# Design review of a minibinder against Csx16

The starting design was a 93-residue minibinder that lay with its first strand paired along the C-terminal strand of the target, the CRISPR-associated protein Csx16 from Gammaproteobacteria.

Target sequence: MNYLVSRHPGAIAWCQRQSLAIDAILPHLDPALICAGDRVIGTLPLPMVAEVQRRGARYLHLSVSVPSELRGQELSADQLDKLGASLTEYQVHALL

Starting design: SEEKLEELKRLLKLVLVSPVNPIPDEPAFSLVIPFDENTSEEIKKKIAEKNPDFVIYDNPDEPIDAEEAKKKAFKSEAEALQAFRDFVRDYLQ

A model of the two together, with the target as the first chain:
């Protein structure tokens, strides 16, 4: 399954424009849903990213550099594009 | 000291964050400490001051700021792991 975890309409629309499969859009992630081979797209906290990966799923992080004057605002998909939004697959390794 | 090592493991969840397919010679490997609310401010400040290349989070529920993490990132996994080993050695002294 390919999950998009987001409550932000602009981020959802932006992700839907990308050439990638999205099977479900979730406002929050229940890690019990995650199976090996799943993909999770979002802006998850590190403990949740680690849990996603522990369950054998891949994590794609939505990155965007938001100027301070725009923080806290609902950004459209077009605004996210102009700000250089991107998806990057990350891995997280516990060292301790 | 094994006692200090177990203390370190309880206090710090030090993680290495990287893109799965990093571009060679581009900073990509971040050492991140997601402190929780149980860690004293004195400890957080001391670690942050001694380790300016670590990415410090005070709220484990916040997503990582990937752009800030990239600014502090190492160019290779080996460099990041060496910084981690140096940190552990210094802490255990």
């Amino acid at each position: 399954m390919n999950y998009l975890v987001s409550r932000h309409p602009g981020a959802i629309a932006w992700c839907q424009r990308q050439s990638l499969a999205i099977d479900a859009i979730l406002p929050h992630l229940d890690p019990a849903l995650i199976c090996a081979g799943d993909r999770v797209i979002g802006t998850l906290p590190l403990p949740m990213v680690a849990e996603v990966q522990r369950r054998g799923a891949r994590y794609l992080h939505l990155s965007v550099s938001v100027p301070s004057e725009l923080r806290g605002q609902e950004l459209s998909a077009d605004q996210l594009d102009k700000l250089g939004a991107s998806l990057t697959e990350y891995q997280v390794h516990a060292l301790l | 000291s094994e006692e200090k090592l177990e203390e370190l493991k309880r206090l710090l969840k030090l993680v290495l964050v990287s893109p799965v397919n990093p571009i060679p010679d581009e900073p990509a490997f971040s050492l991140v400490i997601p402190f929780d609310e149980n860690t004293s401010e004195e400890i957080k400040k001391k670690i942050a001051e001694k380790n300016p290349d670590f990415v410090i989070y005070d709220n484990p529920d916040e997503p990582i700021d990937a752009e800030e993490a990239k600014k502090k990132a190492f160019k290779s996994e080996a460099e990041a792991l060496q910084a981690f080993r140096d940190f552990v050695r210094d802490y255990l002294q």

Binder residues Leu14, Leu16, Ser18 and Val20 formed backbone hydrogen bonds with target residues Leu95, His93, Gln91 and Glu89, respectively. The binder's Leu8 and Phe84 met the target's terminal leucines, while its Val32 and Ile64 rested against target Leu46. All structures and changes in binding described here were computed, and none was confirmed by measurement.

1. Leu81 to Thr, in the binder's fourth helix, gave a mutant predicted to associate less readily than the starting design. Leu81 had only grazed target Leu95, and the mutant could not be placed reliably. So light a contact explains little, though a small polar side chain may have supported the binder's own fold less well.

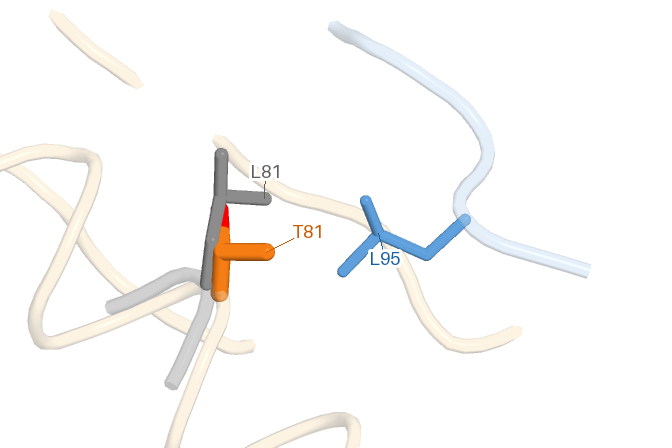
Leu81 to Thr near target Leu95, with the old side chain gray, the new one orange and target residues blue. The close-ups each come from a single predicted structure, whose polar contacts are dashed; a bond that most other predictions lack is treated as absent in the text.

2. Asp61 to Met, in a binder loop, seemed to leave predicted complex formation unaffected. Aspartate had brushed target Pro45, whereas methionine reached target Leu46, Val49 and Tyr90. Losses elsewhere, including a hydrogen bond from binder Ser18 to target Gln91, may have offset this hydrophobic gain. The mutation was not kept.

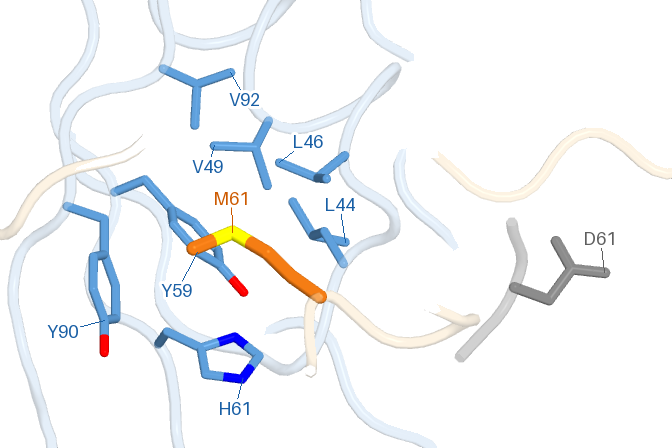
Asp61 to Met, with the old binder laid onto the new pose, among target residues including Leu46, Val49 and Tyr90.

3. Leu16 to Asp, in the first strand, lost to the running best on predicted affinity. Leucine had paired with the backbone of target His93 and lain against target Leu95. No dependable pose emerged for the mutant, plausibly because aspartate forms strands poorly and brings a charge beside a hydrophobic partner.

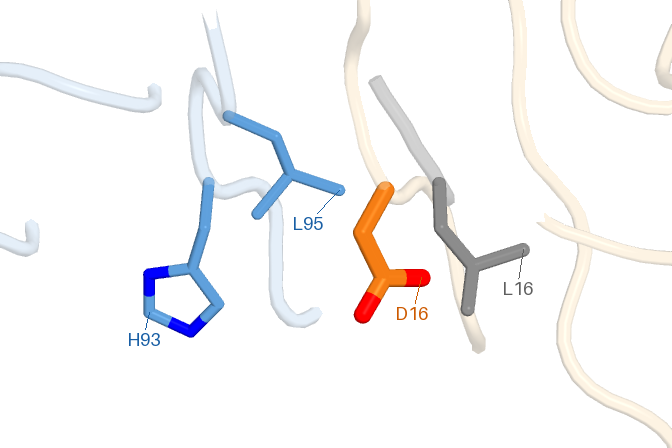
Leu16 to Asp beside target His93 and Leu95.

4. Pro19 to Val, at the end of that strand, was predicted to make association less favorable. The proline ring had sat against target Thr88 and Tyr90, but the mutant's position was uncertain. Since valine is also nonpolar, the ring's shape or its restraint of the backbone may have mattered.

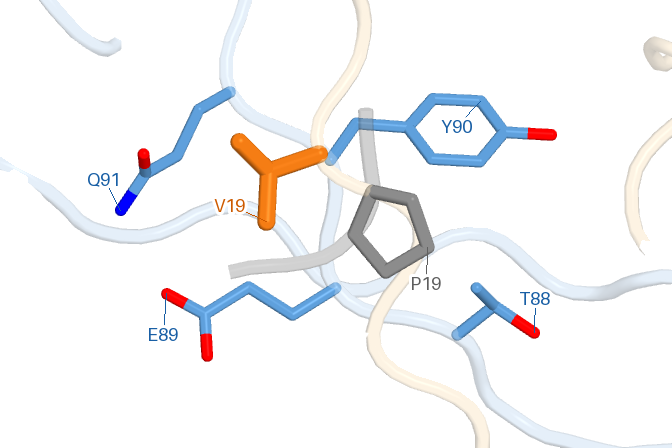
Pro19 to Val beside target Thr88, Glu89, Tyr90 and Gln91.

5. Leu14 to His in the first strand, with Val20 to Phe and Glu62 to Lys in loops, strongly disfavored predicted complex formation. Leu14 and Val20 had held opposite ends of the strand pairing, at target Leu95 and Glu89, while Glu62 had skimmed target Pro45. The mutant had no reliable placement, and no single mutation could be blamed.

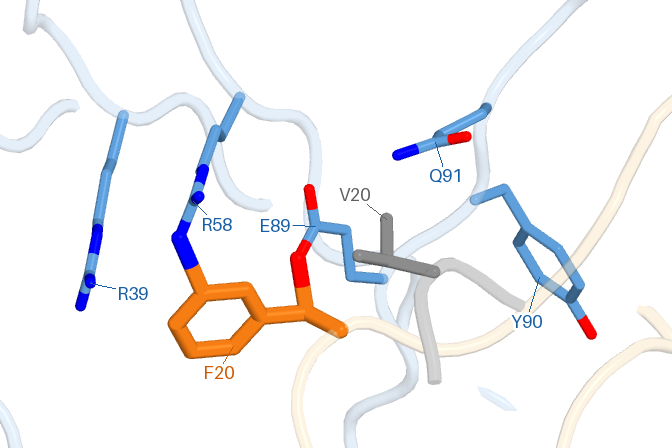
Val20 to Phe with target Arg39, Arg58, Glu89, Tyr90 and Gln91.

6. Lys9 to His in the first helix, with Leu14 to Glu and Ser18 to Phe in the first strand, lost heavily on predicted affinity. Lys9 had lain near target Leu96, Leu14 against target Leu95 and Leu96, and Ser18 had hydrogen-bonded to target Gln91. The new arrangement was unresolved. Charge beside the leucines or the loss of serine's hydroxyl could have contributed.

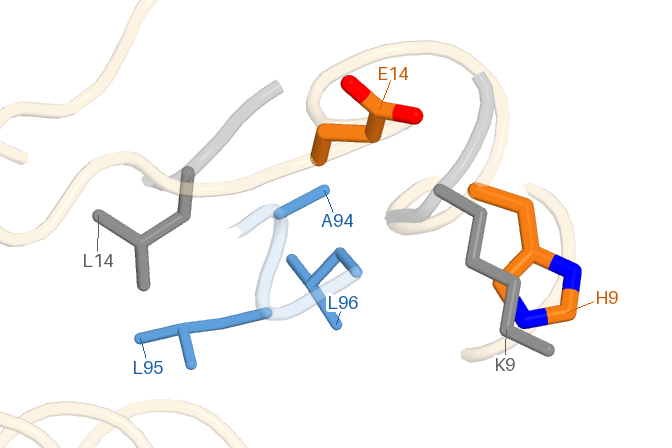
Leu14 to Glu and Lys9 to His, laid onto the earlier design's pose, beside target Ala94, Leu95 and Leu96.

7. Leu14 to Gly gave a mutant expected to associate about as readily as the running best, still the starting design. Glycine kept the backbone bond to target Leu95 but gave up packing on the terminal leucines, while binder Tyr57 gained contacts with target Leu46 and Pro47. The leucine side chain appeared dispensable, or its loss was compensated.

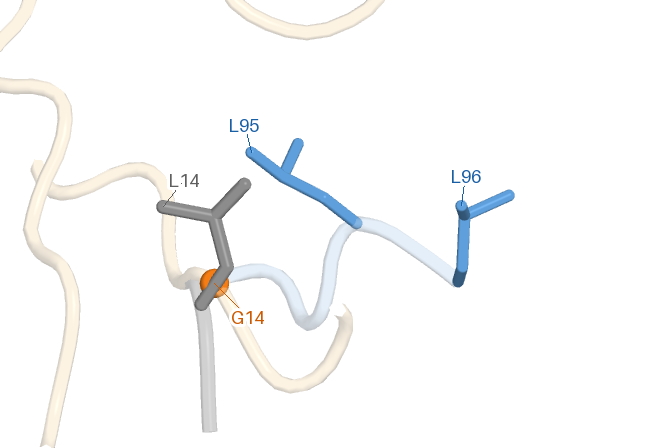
Leu14 to Gly beside target Leu95 and Leu96.

8. Val15 to Tyr, in the first strand, strongly favored predicted complex formation and became the running best. Valine had reached only target Val92, whereas tyrosine also covered target Leu46, Pro47 and Ala94. Binder Val17 now met target Leu46 too. The longer side chain probably helped by bridging the target's strand and the neighboring hydrophobic helix surface.

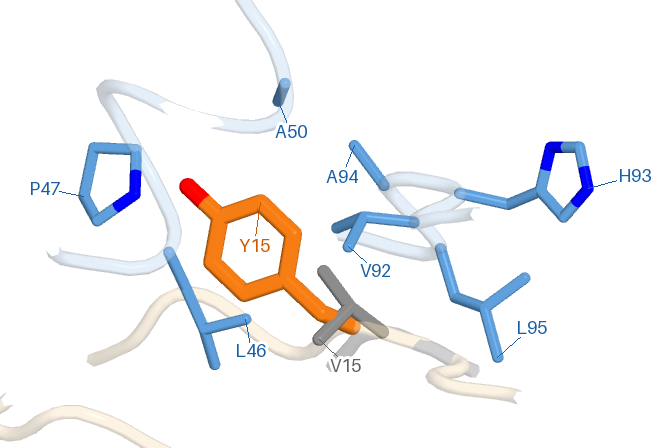
Val15 to Tyr among target residues including Leu46, Pro47, Ala50, Val92 and Ala94.

9. Leu12 to His, at the start of the first strand, lost on computed affinity and was dropped. Both side chains made only glancing contact with target Leu96, but binder Leu14 lost a backbone hydrogen bond to that residue. The cost may therefore have been indirect, through fraying at the end of the pairing.

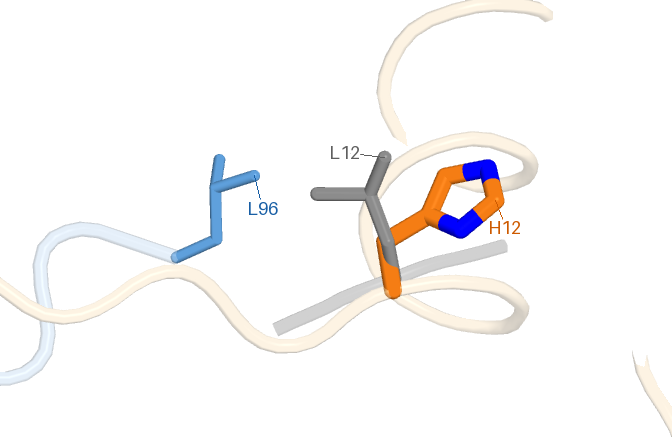
Leu12 to His near target Leu96.

10. Ile64 to Phe, in the loop before the third helix, was predicted to associate more readily and was carried forward. Phenylalanine retained isoleucine's contacts with target Leu46, His61 and Tyr90 and added a backbone hydrogen bond to target Leu44. Elsewhere, binder Glu68 formed a salt bridge with target Arg71. Removing isoleucine's branch next to the backbone may have let the loop settle more closely.

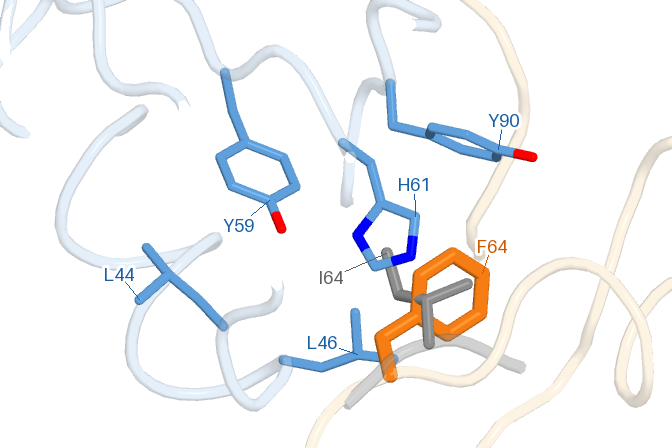
Ile64 to Phe among target Leu44, Leu46, Tyr59, His61 and Tyr90.

11. Leu14 to Val, with Val32 to Gly and Pro34 to Val in the second strand, favored modelled complex formation, and all three entered the running best. Val14 preserved the backbone pairing, Gly32 largely withdrew from target Leu46, and Val34 reached that leucine while keeping proline's contact with target Pro47. Binder Tyr57 also met target Leu46. This repacking may have outweighed the loss of the Glu68 salt bridge, but no mutation's share was isolated.

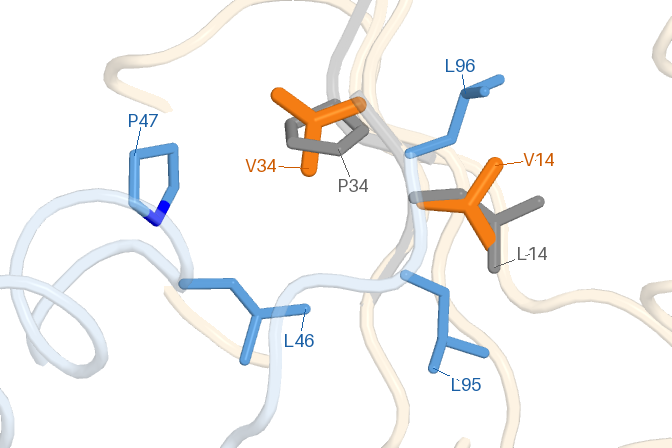
Leu14 to Val and Pro34 to Val with target Leu46, Pro47, Leu95 and Leu96.

12. Glu62 to Met, Glu67 to Gln in the third helix, and Leu81 to Ile together tied on predicted affinity and were not retained. Gln67 added hydrogen bonds to target Ser65 and the backbone of target Val64. Met62 stayed peripheral, and Ile81 kept leucine's contact with target Leu95. The new bonds may merely have replaced bonds to water.

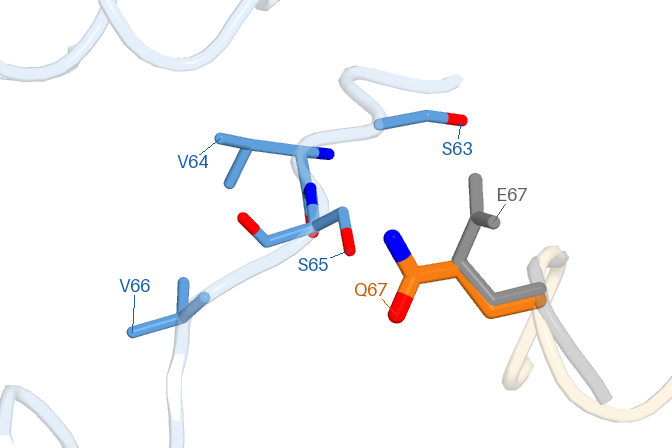
Glu67 to Gln beside target Ser63, Val64, Ser65 and Val66.

13. Lys13 to Met in the first strand, Gly32 to Trp, and Phe84 to Tyr in the fourth helix gave a mutant predicted to associate far less readily. Met13 gained packing on target Leu96 and Trp32 on target Leu46, while Tyr84 traded contact with target Leu96 for a hydrogen bond to the target Leu95 backbone. However, binder Val14, Tyr15 and Val34 lost interactions with target Leu96, Pro47 and Leu46, respectively. Crowding by tryptophan was one possible cause, though it was not tested alone.

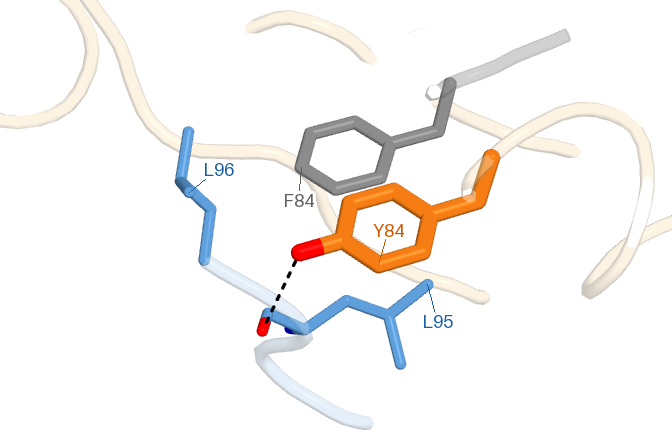
Phe84 to Tyr beside target Leu95 and Leu96.

14. Phe64 to Leu left predicted complex formation essentially unchanged, so phenylalanine stayed. Leucine reproduced the packing against target Leu46, His61 and Tyr90 and the backbone bond to target Leu44. This suggested that the earlier gain over isoleucine depended more on side-chain shape than on an aromatic ring.

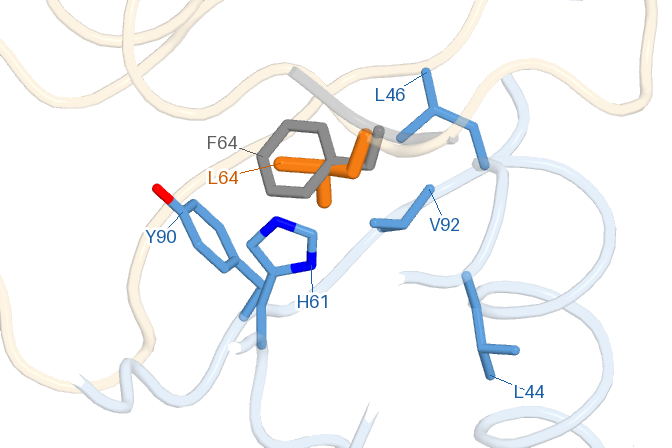
Phe64 to Leu among target Leu44, Leu46, His61, Tyr90 and Val92.

15. Ser18 to Arg tied with the running best on computed affinity and was set aside. Both residues made backbone and side-chain hydrogen bonds with target Gln91. The position apparently accepted polar side chains of very different size and charge.

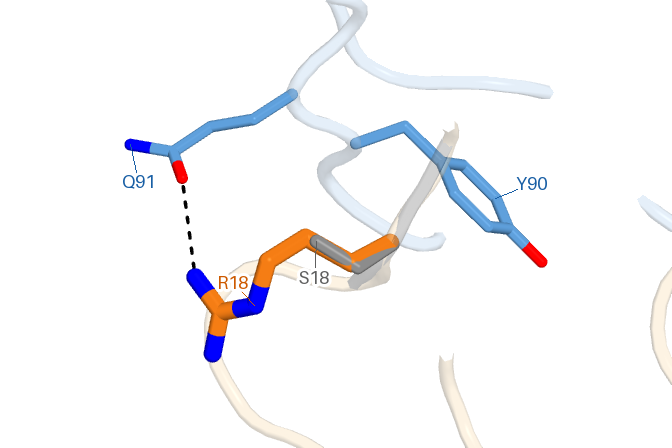
Ser18 to Arg beside target Tyr90 and Gln91.

16. Tyr15 to Lys was expected to associate about as readily as the running best, which kept tyrosine. Lysine still reached target Leu46, Val92 and Ala94, though not Pro47 or Ala50, and binder Val14 gained packing on target Leu95. Lysine's long aliphatic stem probably supplied much of the reach that valine had lacked.

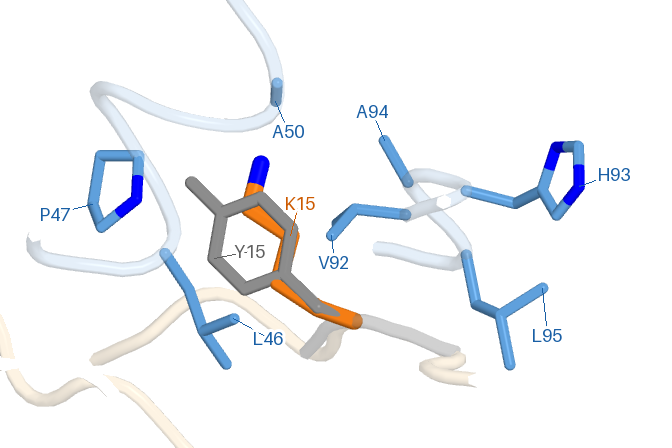
Tyr15 to Lys among target residues including Leu46, Pro47, Ala50, Val92 and Ala94.

17. Glu62 to Leu made no clear difference to predicted complex formation and was not adopted. Glutamate had skirted target Pro45, and leucine only brushed target Pro45 and Leu46. This loop position seemed too distant for added hydrophobicity to matter.

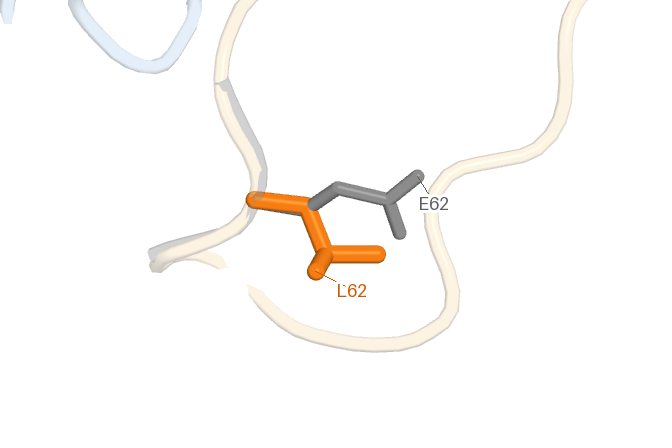
Glu62 to Leu, with no target residue close enough to be drawn.

The best design overall was mutant 11, predicted to bind far better than the start. It carried Leu14 to Val, Val15 to Tyr, Val32 to Gly, Pro34 to Val and Ile64 to Phe.

Final design: SEEKLEELKRLLKVYLVSPVNPIPDEPAFSLGIVFDENTSEEIKKKIAEKNPDFVIYDNPDEPFDAEEAKKKAFKSEAEALQAFRDFVRDYLQ

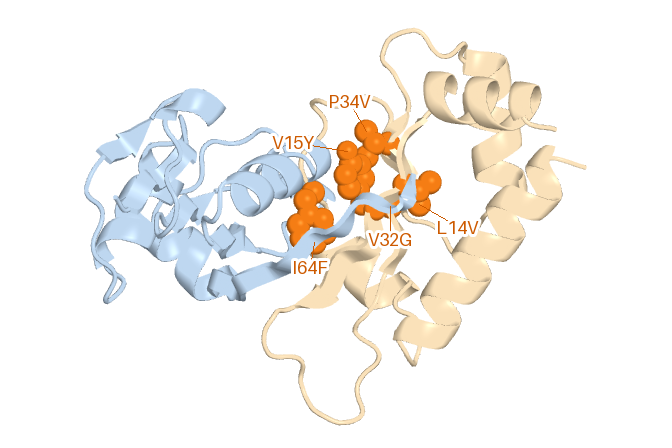
The final complex, with the target pale blue, the binder pale orange and side chains that differ from the start as orange spheres.

The predictions favored a binder that paired a strand with the target from Glu89 to Leu96 and covered the hydrophobic target surface around Leu46, Pro47, Tyr90 and Val92. Binder position 15 did best with a side chain long enough to reach target Leu46, either tyrosine or lysine. Binder position 64 favored phenylalanine or leucine, both of which allowed a backbone bond to target Leu44. The binder's Val14, Gly32 and Val34 were favored as a set, and position 18 accepted serine or arginine.

On the binder, the predictions argued for keeping Pro19 and the nonpolar residues at 12, 16 and 81, where histidine, aspartate and threonine, respectively, fared worse. Histidine or glutamate at 14 and tryptophan at 32 were also suspect, though tried only in combinations. Extra hydrophobicity at 61 or 62 brought no predicted gain, and new contacts were not favored when they came at the expense of the strand pairing and the packing around target Leu46.